Scientist: The target is a recombinase family protein from Hyphomicrobiales, possibly just one domain of it, and the binder is a nanobody.

Target: MACVGYARISAIGQSLEVQRDRLQREGIDKLFEEKRSGVDANRPALKQCLDYLREGDMLMVSRIDRLARSAEDLLRIVRELEAKQATLKVPDQFIDTRDAAGKAFL

Starting nanobody: QVQLVESGGGLVRTGGSLRLSCAASGSDLSDYHMKWYRQAPGLQREWIATIRPDGKTYYASSVEGRFTGSRENEETVYLYLNNLEPEDTAVYYCEVFNRRTFRSYWGQGTQVTVSS

Folding the sequences together gives this model.
């Protein structure tokens, strides 16, 4: 099982430093970062991150709004994770798709 | 089921150095992350370092470059505190953390006091 972090800078969000510290506290195996603010709606680091994940892996983000721009976007990403048999965890927002409560959230 | 003992704390002068250790015993610890935290009086507990089973170490931005973590084996880790300042005065805690289950165990802490 690999624990893979994803971080994304935004105009109104946490700095990458804060996100990086939070994810590294969990001892992640690898970190993917969107380092360019507001420029690329395609999110190439997220695509690389999702391509990297394998069965049994976990995607971790510090806040759900670093991962998804809308509820529809979140559901799409979570379904892609499920198709790969990977999970999502957001420690500070108590989201964990490994357990029944976390799945029920979605 | 996991017992943790921190040691190596004490009183040092500004600019001094200390080596803290954390010894864990109990269940199989090969898959556990070992973490260091500190808590100064009146403040929230602050994450300092995470030492992975493979020895890779992450540091909080606030201490990077001054503190070094190392793993001797699956049961024992060290935290080297260099160039200590009065602001580093705190109780230092070790946590053993299982990343698969997110279960953790804590030690009782070791006091570090830095005098001017």
């Amino acid at each position: 099982m690999a624990c893979v972090g994803y971080a994304r800078i935004s105009a109104i969000g946490q700095s990458l430093e804060v996100q990086r510290d939070r994810l590294q506290r969990e001892g992640i195996d690898k970190l993917f970062e969107e380092k360019r603010s507001g420029v690329d709606a395609n999110r190439p680091a997220l695509k690389q991150c999702l391509d990297y994940l394998r069965e049994g892996d976990m995607l971790m983000v510090s806040r759900i709004d670093r991962l998804a721009r809308s509820a529809e976007d979140l559901l799409r990403i979570v379904r892609e994770l499920e198709a790969k048999q990977a999970t999502l965890k957001v420690p500070d927002q108590f989201i964990d798709t490994r357990d029944a409560a976390g799945k029920a959230f979605l | 089921q996991v017992q943790l003992v921190e040691s190596g704390g004490g009183l040092v002068r500004t600019g001094g150095s200390l080596r803290l250790s954390c010894a864990a015993s109990g269940s199989d610890l090969s898959d556990y992350h070992m973490k260091w935290y500190r808590q100064a009086p009146g403040l929230q507990r602050e994450w300092i370092a995470t030492i992975r089973p493979d020895g890779k170490t992450y540091y909080a931005s606030s201490v990077e470059g001054r503190f070094t973590g190392s793993r001797e084996n699956e049961e024992t880790v060290y935290l080297y505190l260099n160039n200590l300042e009065p602001e580093d005065t705190a109780v230092y805690y070790c946590e053993v953390f299982n990343r698969r289950t997110f279960r953790s165990y804590w030690g009782q802490g070791t006091q570090v006091t830095v005098s001017s």

Numbering each chain sequentially, without an antibody scheme, where is the site?

Colleague: It centers on the target's helical Glu17, Asp21, Gln24, Arg25 and Glu26, followed by loop residues Gly27, Ile28 and Asp29. Met1, Met58, Met60, Lys89 and Arg98 complete it. All structures and outcomes here are computed, not measured, with binding changes reflecting how a structure prediction model scores each mutant's interface. Each is compared with the reference, the best design so far.

Scientist: What does the nanobody's asparagine 98 to aspartate do, in CDR3?

Colleague: Predicted affinity falls, and the mutant cannot be placed confidently. Asn98 has no stable target contact, so contacts don't explain this.

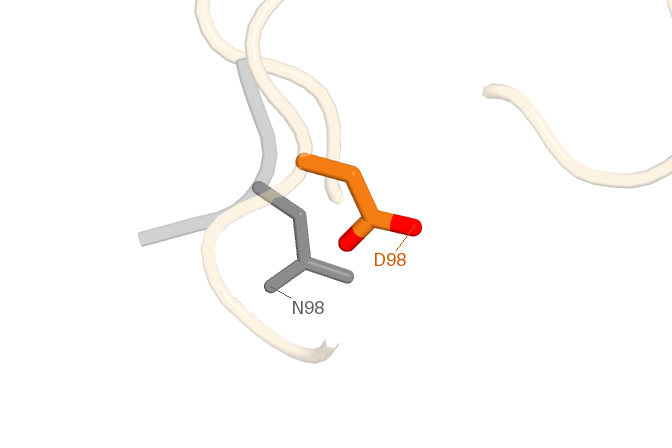
Asparagine 98 to aspartate, with no target residue near enough to draw; close-ups show old side chains gray, new ones orange and target residues blue. Only one of the repeated predictions is pictured each time, with dashes for its possible hydrogen bonds; the text counts only contacts that most of the models share.

Scientist: And tyrosine 58 to asparagine in CDR2, with arginine 99 to tyrosine in CDR3?

Colleague: The pair is inferior by the score, with no reliable pose. Tyr58 lies against the target's Gln24, Gly27 and Ile28, hydrogen-bonding to the Ile28 backbone. Arg99 bonds to the Met1 and Gly27 backbones and forms a salt bridge with Asp29. Losing either the ring or the charge could matter.

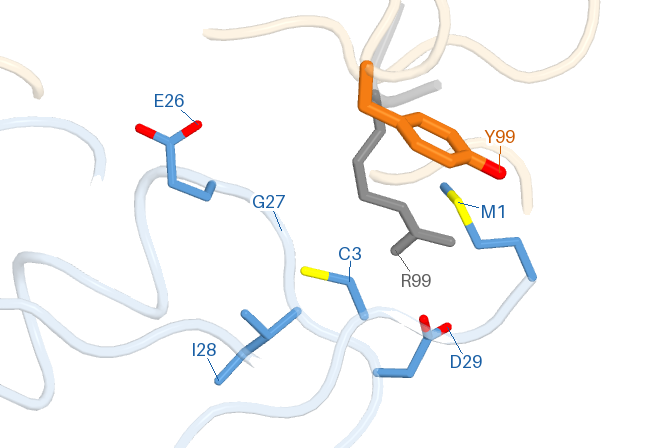
Arginine 99 to tyrosine, overlaid on the reference pose, near target Met1, Gly27 and Asp29.

Scientist: How about arginine 52 to tyrosine in CDR2, with threonine 101 to lysine in CDR3?

Colleague: Predicted affinity falls sharply, and placement becomes uncertain. Arg52 hydrogen-bonds to the target's Gly27 and Ile28 backbones and pairs with Asp29, a charge that tyrosine cannot balance. Thr101 only grazes the target's Arg98, which lysine might repel. Their effects can't be separated.

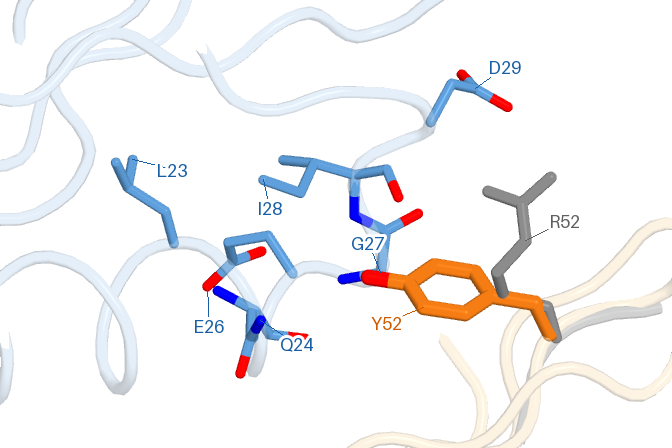
Arginine 52 to tyrosine, overlaid on the reference pose, beside target Gly27, Ile28 and Asp29.

Scientist: What about histidine 33 to leucine, in CDR1?

Colleague: It is predicted to impair binding, leaving no dependable pose. His33 touches the target's Gly27 and hydrogen-bonds to its backbone. Leucine's side chain cannot make that bond, which may be the cost in this setting.

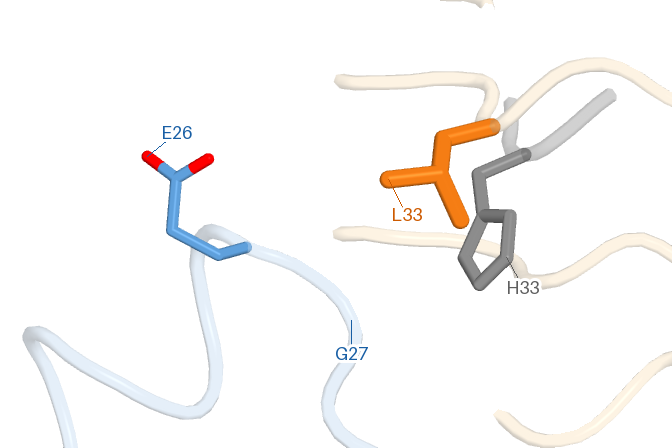
Histidine 33 to leucine, with target Glu26 and Gly27.

Scientist: And threonine 57 to valine, in CDR2?

Colleague: This mutant is superior by the score and becomes the reference. The substitution swaps a hydroxyl for a methyl, but neither residue keeps a contact with the target, so the gain has no direct explanation.

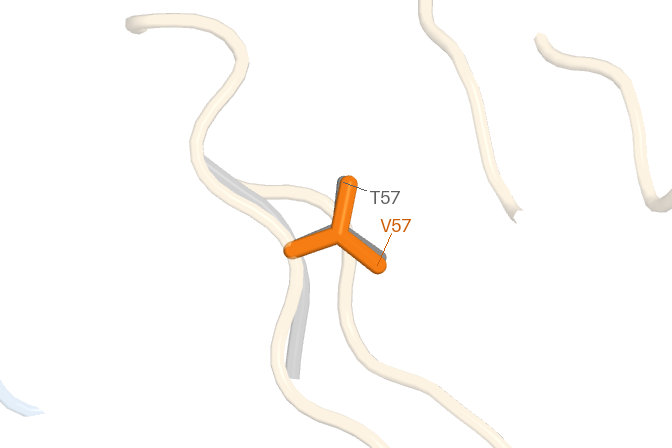
Threonine 57 to valine, with no target residue within drawing range.

Scientist: What happens with tyrosine 58 to phenylalanine?

Colleague: Predicted affinity falls. The ring still meets the target's Gln24 and Gly27, but the contact and hydrogen bond with Ile28 disappear, and the nanobody's Arg52 no longer nestles against Asp29. Only a hydroxyl is removed, so it probably anchors the ring to the loop.

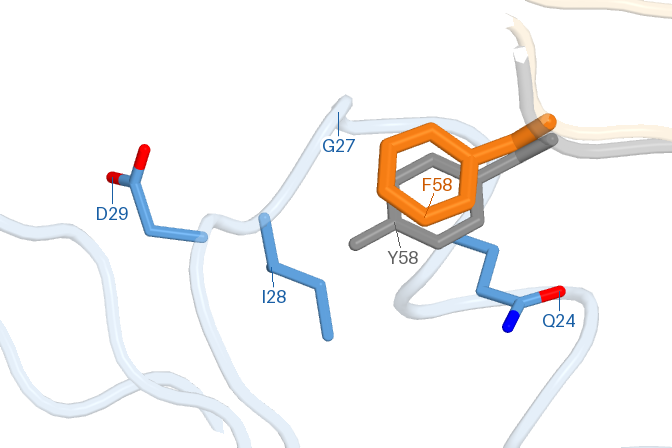
Tyrosine 58 to phenylalanine, with target Gln24, Gly27, Ile28 and Asp29.

Scientist: And histidine 33 to valine?

Colleague: That is far inferior by the score, and its pose is unresolved. Valine gives up histidine's hydrogen bond to the target's Gly27 and may be too short to preserve the contact.

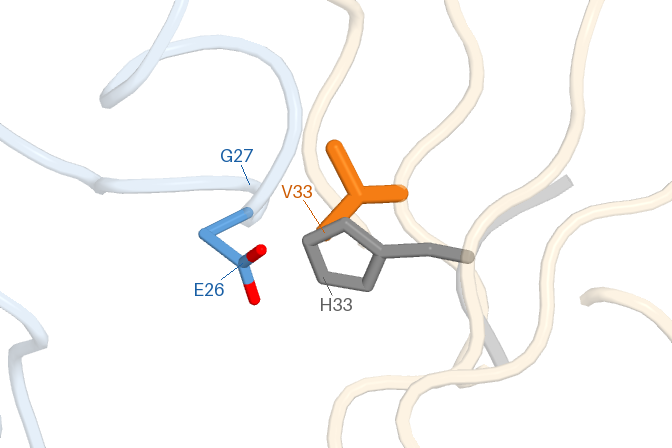
Histidine 33 to valine, near target Glu26 and Gly27.

Scientist: What of tyrosine 59 to phenylalanine in CDR2, plus arginine 99 to histidine?

Colleague: Together they are predicted to impair binding severely, with no trustworthy placement. Tyr59 just brushes the target's Asp21 and Gln24, whereas Arg99 keeps its salt bridge to Asp29 in this reference. Shorter, mostly neutral histidine is the likelier culprit, though it isn't isolated.

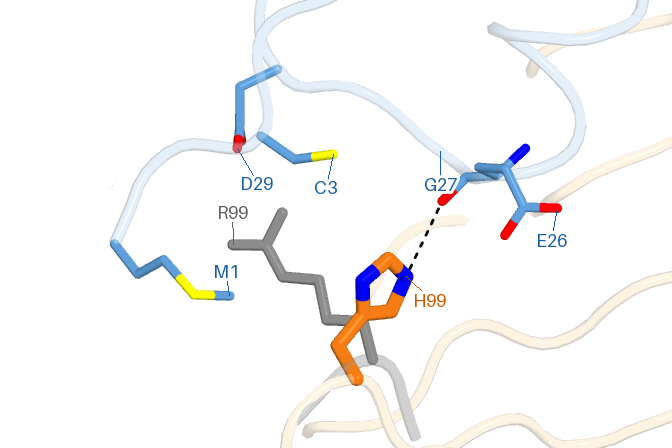
Arginine 99 to histidine, with target Met1, Gly27 and Asp29.

Scientist: Take threonine 50 to histidine in CDR2, with phenylalanine 102 to glutamate in CDR3.

Colleague: Predicted affinity drops steeply, and no clear pose emerges. Thr50 hydrogen-bonds to the target's Arg25 backbone, where histidine may be too bulky. Phe102 rests against the target's Lys89 and Arg98. Glutamate complements their charge but lacks a broad nonpolar face. Either substitution could be responsible.

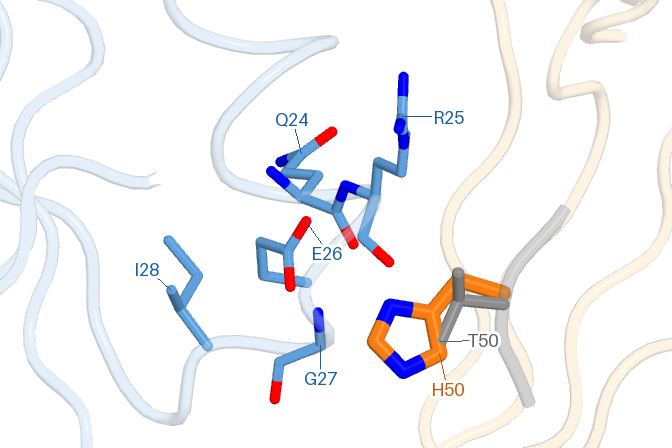
Threonine 50 to histidine, overlaid on the reference pose, near target Gln24, Arg25 and Glu26.

Scientist: And arginine 52 to glutamine, with phenylalanine 97 to lysine in CDR3?

Colleague: By the score it is much inferior, and its position is uncertain. Glutamine can donate hydrogen bonds but cannot replace Arg52's salt bridge to the target's Asp29. Phe97 makes only marginal contact with Glu26, and lysine's own effect is unreadable here.

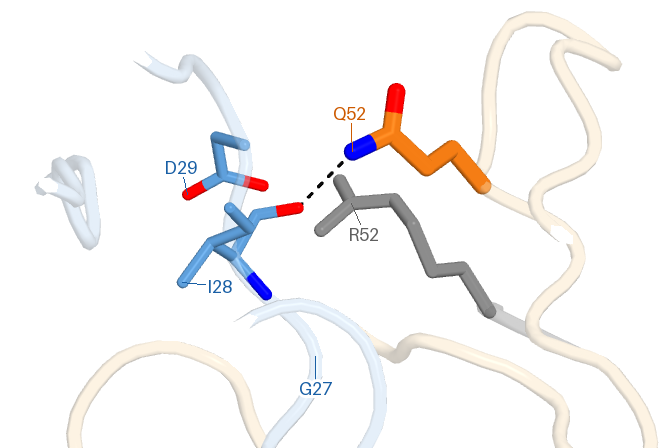
Arginine 52 to glutamine, with target Gly27, Ile28 and Asp29.

Scientist: What does phenylalanine 102 to valine do alone?

Colleague: It is predicted to impair binding greatly, without a reliable pose. Valine stays hydrophobic, so the ring's size and flat shape probably matter against the long side chains of the target's Lys89 and Arg98.

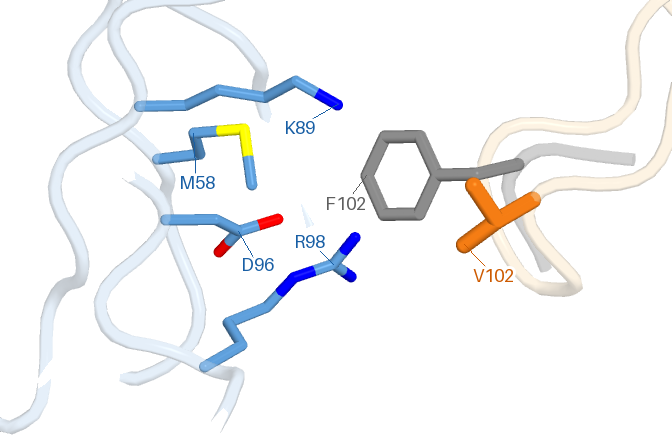
Phenylalanine 102 to valine, overlaid on the reference pose, near target Met58, Lys89 and Arg98.

Scientist: How does arginine 52 to tyrosine fare with arginine 99 to lysine?

Colleague: Predicted affinity falls a long way, and the mutant has no settled placement. Both arginines pair with the target's Asp29. Tyrosine has no charge, and lysine lacks arginine's forked hydrogen-bonding tip, so both bridges may suffer.

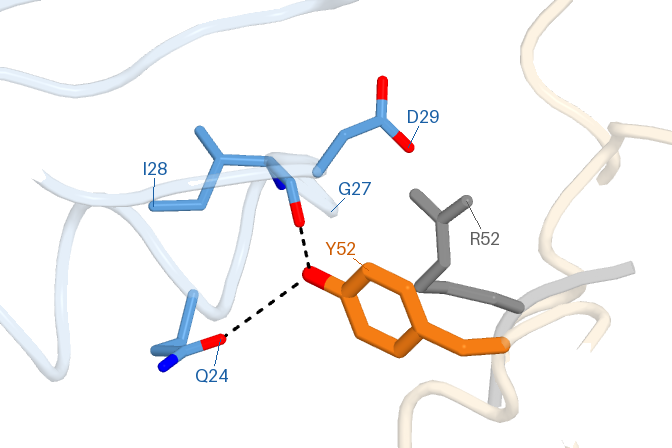
Arginine 52 to tyrosine, with target Gln24, Gly27, Ile28 and Asp29.

Scientist: And tyrosine 58 to threonine, with arginine 99 to lysine?

Colleague: This one is inferior by the score. Thr58 touches the target's Gln24 and Gly27 and bonds to the Gln24 backbone, but loses Ile28. Lys99 holds no lasting contact, suggesting that charge alone doesn't secure Asp29. The nanobody also loses His33's packing against Gly27, Arg52's against Asp29, and Lys35's hydrogen bond to Arg25.

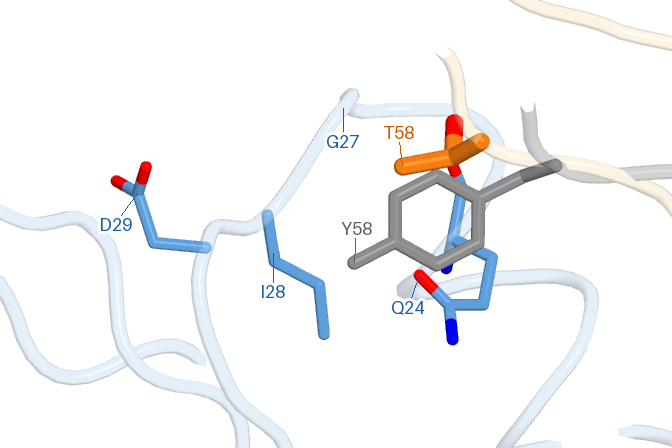
Tyrosine 58 to threonine, with target Gln24, Gly27, Ile28 and Asp29.

Scientist: What about histidine 33 to leucine together with phenylalanine 97 to lysine?

Colleague: Predicted affinity rises, making this the reference, with Val57 retained. Leu33 gives up the hydrogen bond but lies against the target's Glu26 and Gly27. Lys97 turns a glancing contact with Glu26 into a salt bridge. The nanobody's Arg100 also gains contact with Met1, and Phe102 with Met58 and Met60. Each substitution appeared earlier in an inferior mutant, so context matters. The new bridge may offset the lost bond, but Lys97 is never seen alone.

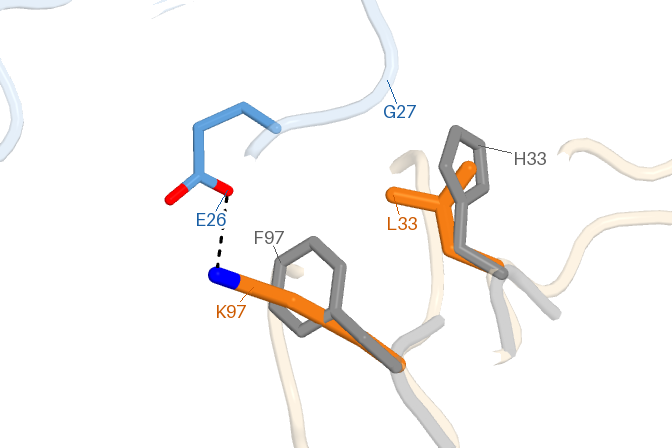
Histidine 33 to leucine and phenylalanine 97 to lysine, with target Glu26 and Gly27.

Scientist: And arginine 99 to leucine?

Colleague: The substitution is predicted to impair binding heavily, and the pose becomes doubtful. Leucine cannot form a salt bridge with the target's Asp29, so this single change supports that bridge's importance.

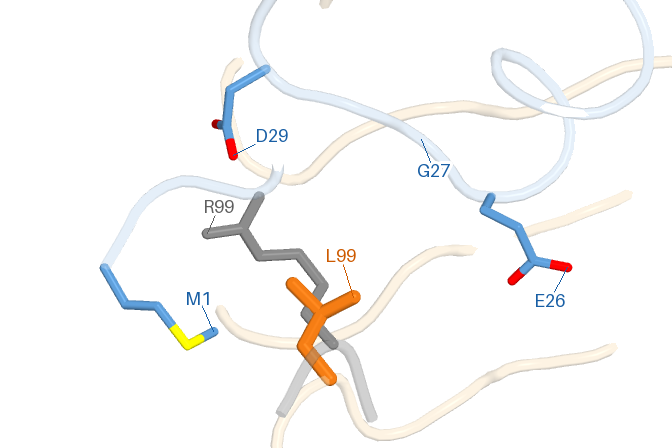
Arginine 99 to leucine, overlaid on the reference pose, near target Met1, Gly27 and Asp29.

Scientist: What about leucine 33 to glycine?

Colleague: Predicted affinity plunges, with no convincing placement. Glycine removes the side chain covering the target's Glu26 and Gly27, probably leaving a gap, and may loosen CDR1.

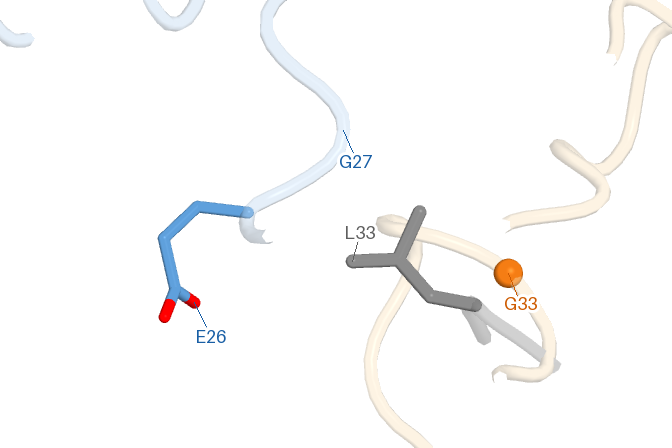
Leucine 33 to glycine, overlaid on the reference pose, beside target Glu26 and Gly27.

Scientist: Which design is best overall?

Colleague: The one carrying Leu33, Val57 and Lys97. It is far superior to the start by the score, and its predicted interface is moderately confident.

Final nanobody: QVQLVESGGGLVRTGGSLRLSCAASGSDLSDYLMKWYRQAPGLQREWIATIRPDGKVYYASSVEGRFTGSRENEETVYLYLNNLEPEDTAVYYCEVKNRRTFRSYWGQGTQVTVSS

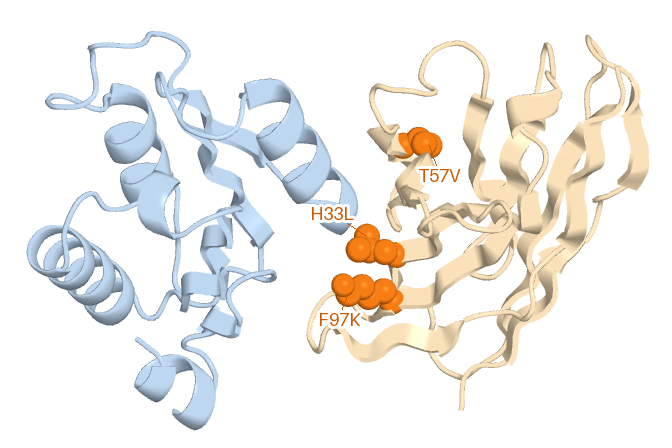
The final complex, with the target pale blue, the nanobody pale orange and side chains differing from the start as orange spheres.

Scientist: So what does this target want from a binder?

Colleague: The predictions favor positive partners for its acidic residues: Arg52 and Arg99 for Asp29, and Lys35 and Lys97 for Glu26, with Leu33 alongside Lys97. They favor hydrogen bonds to its backbone, from Tyr58 to Ile28 and Thr50 to Arg25, and a broad ring at 102 against Met58, Met60, Lys89 and Arg98. Val57 is favored for no visible reason. The nanobody's Trp47 and Ser61 hold the helix, though they, like Lys35, are never varied. The predictions argue against replacing Arg52 or Arg99, even with lysine at 99, removing Tyr58's hydroxyl, putting aspartate at 98, or using small side chains at 33 or 102.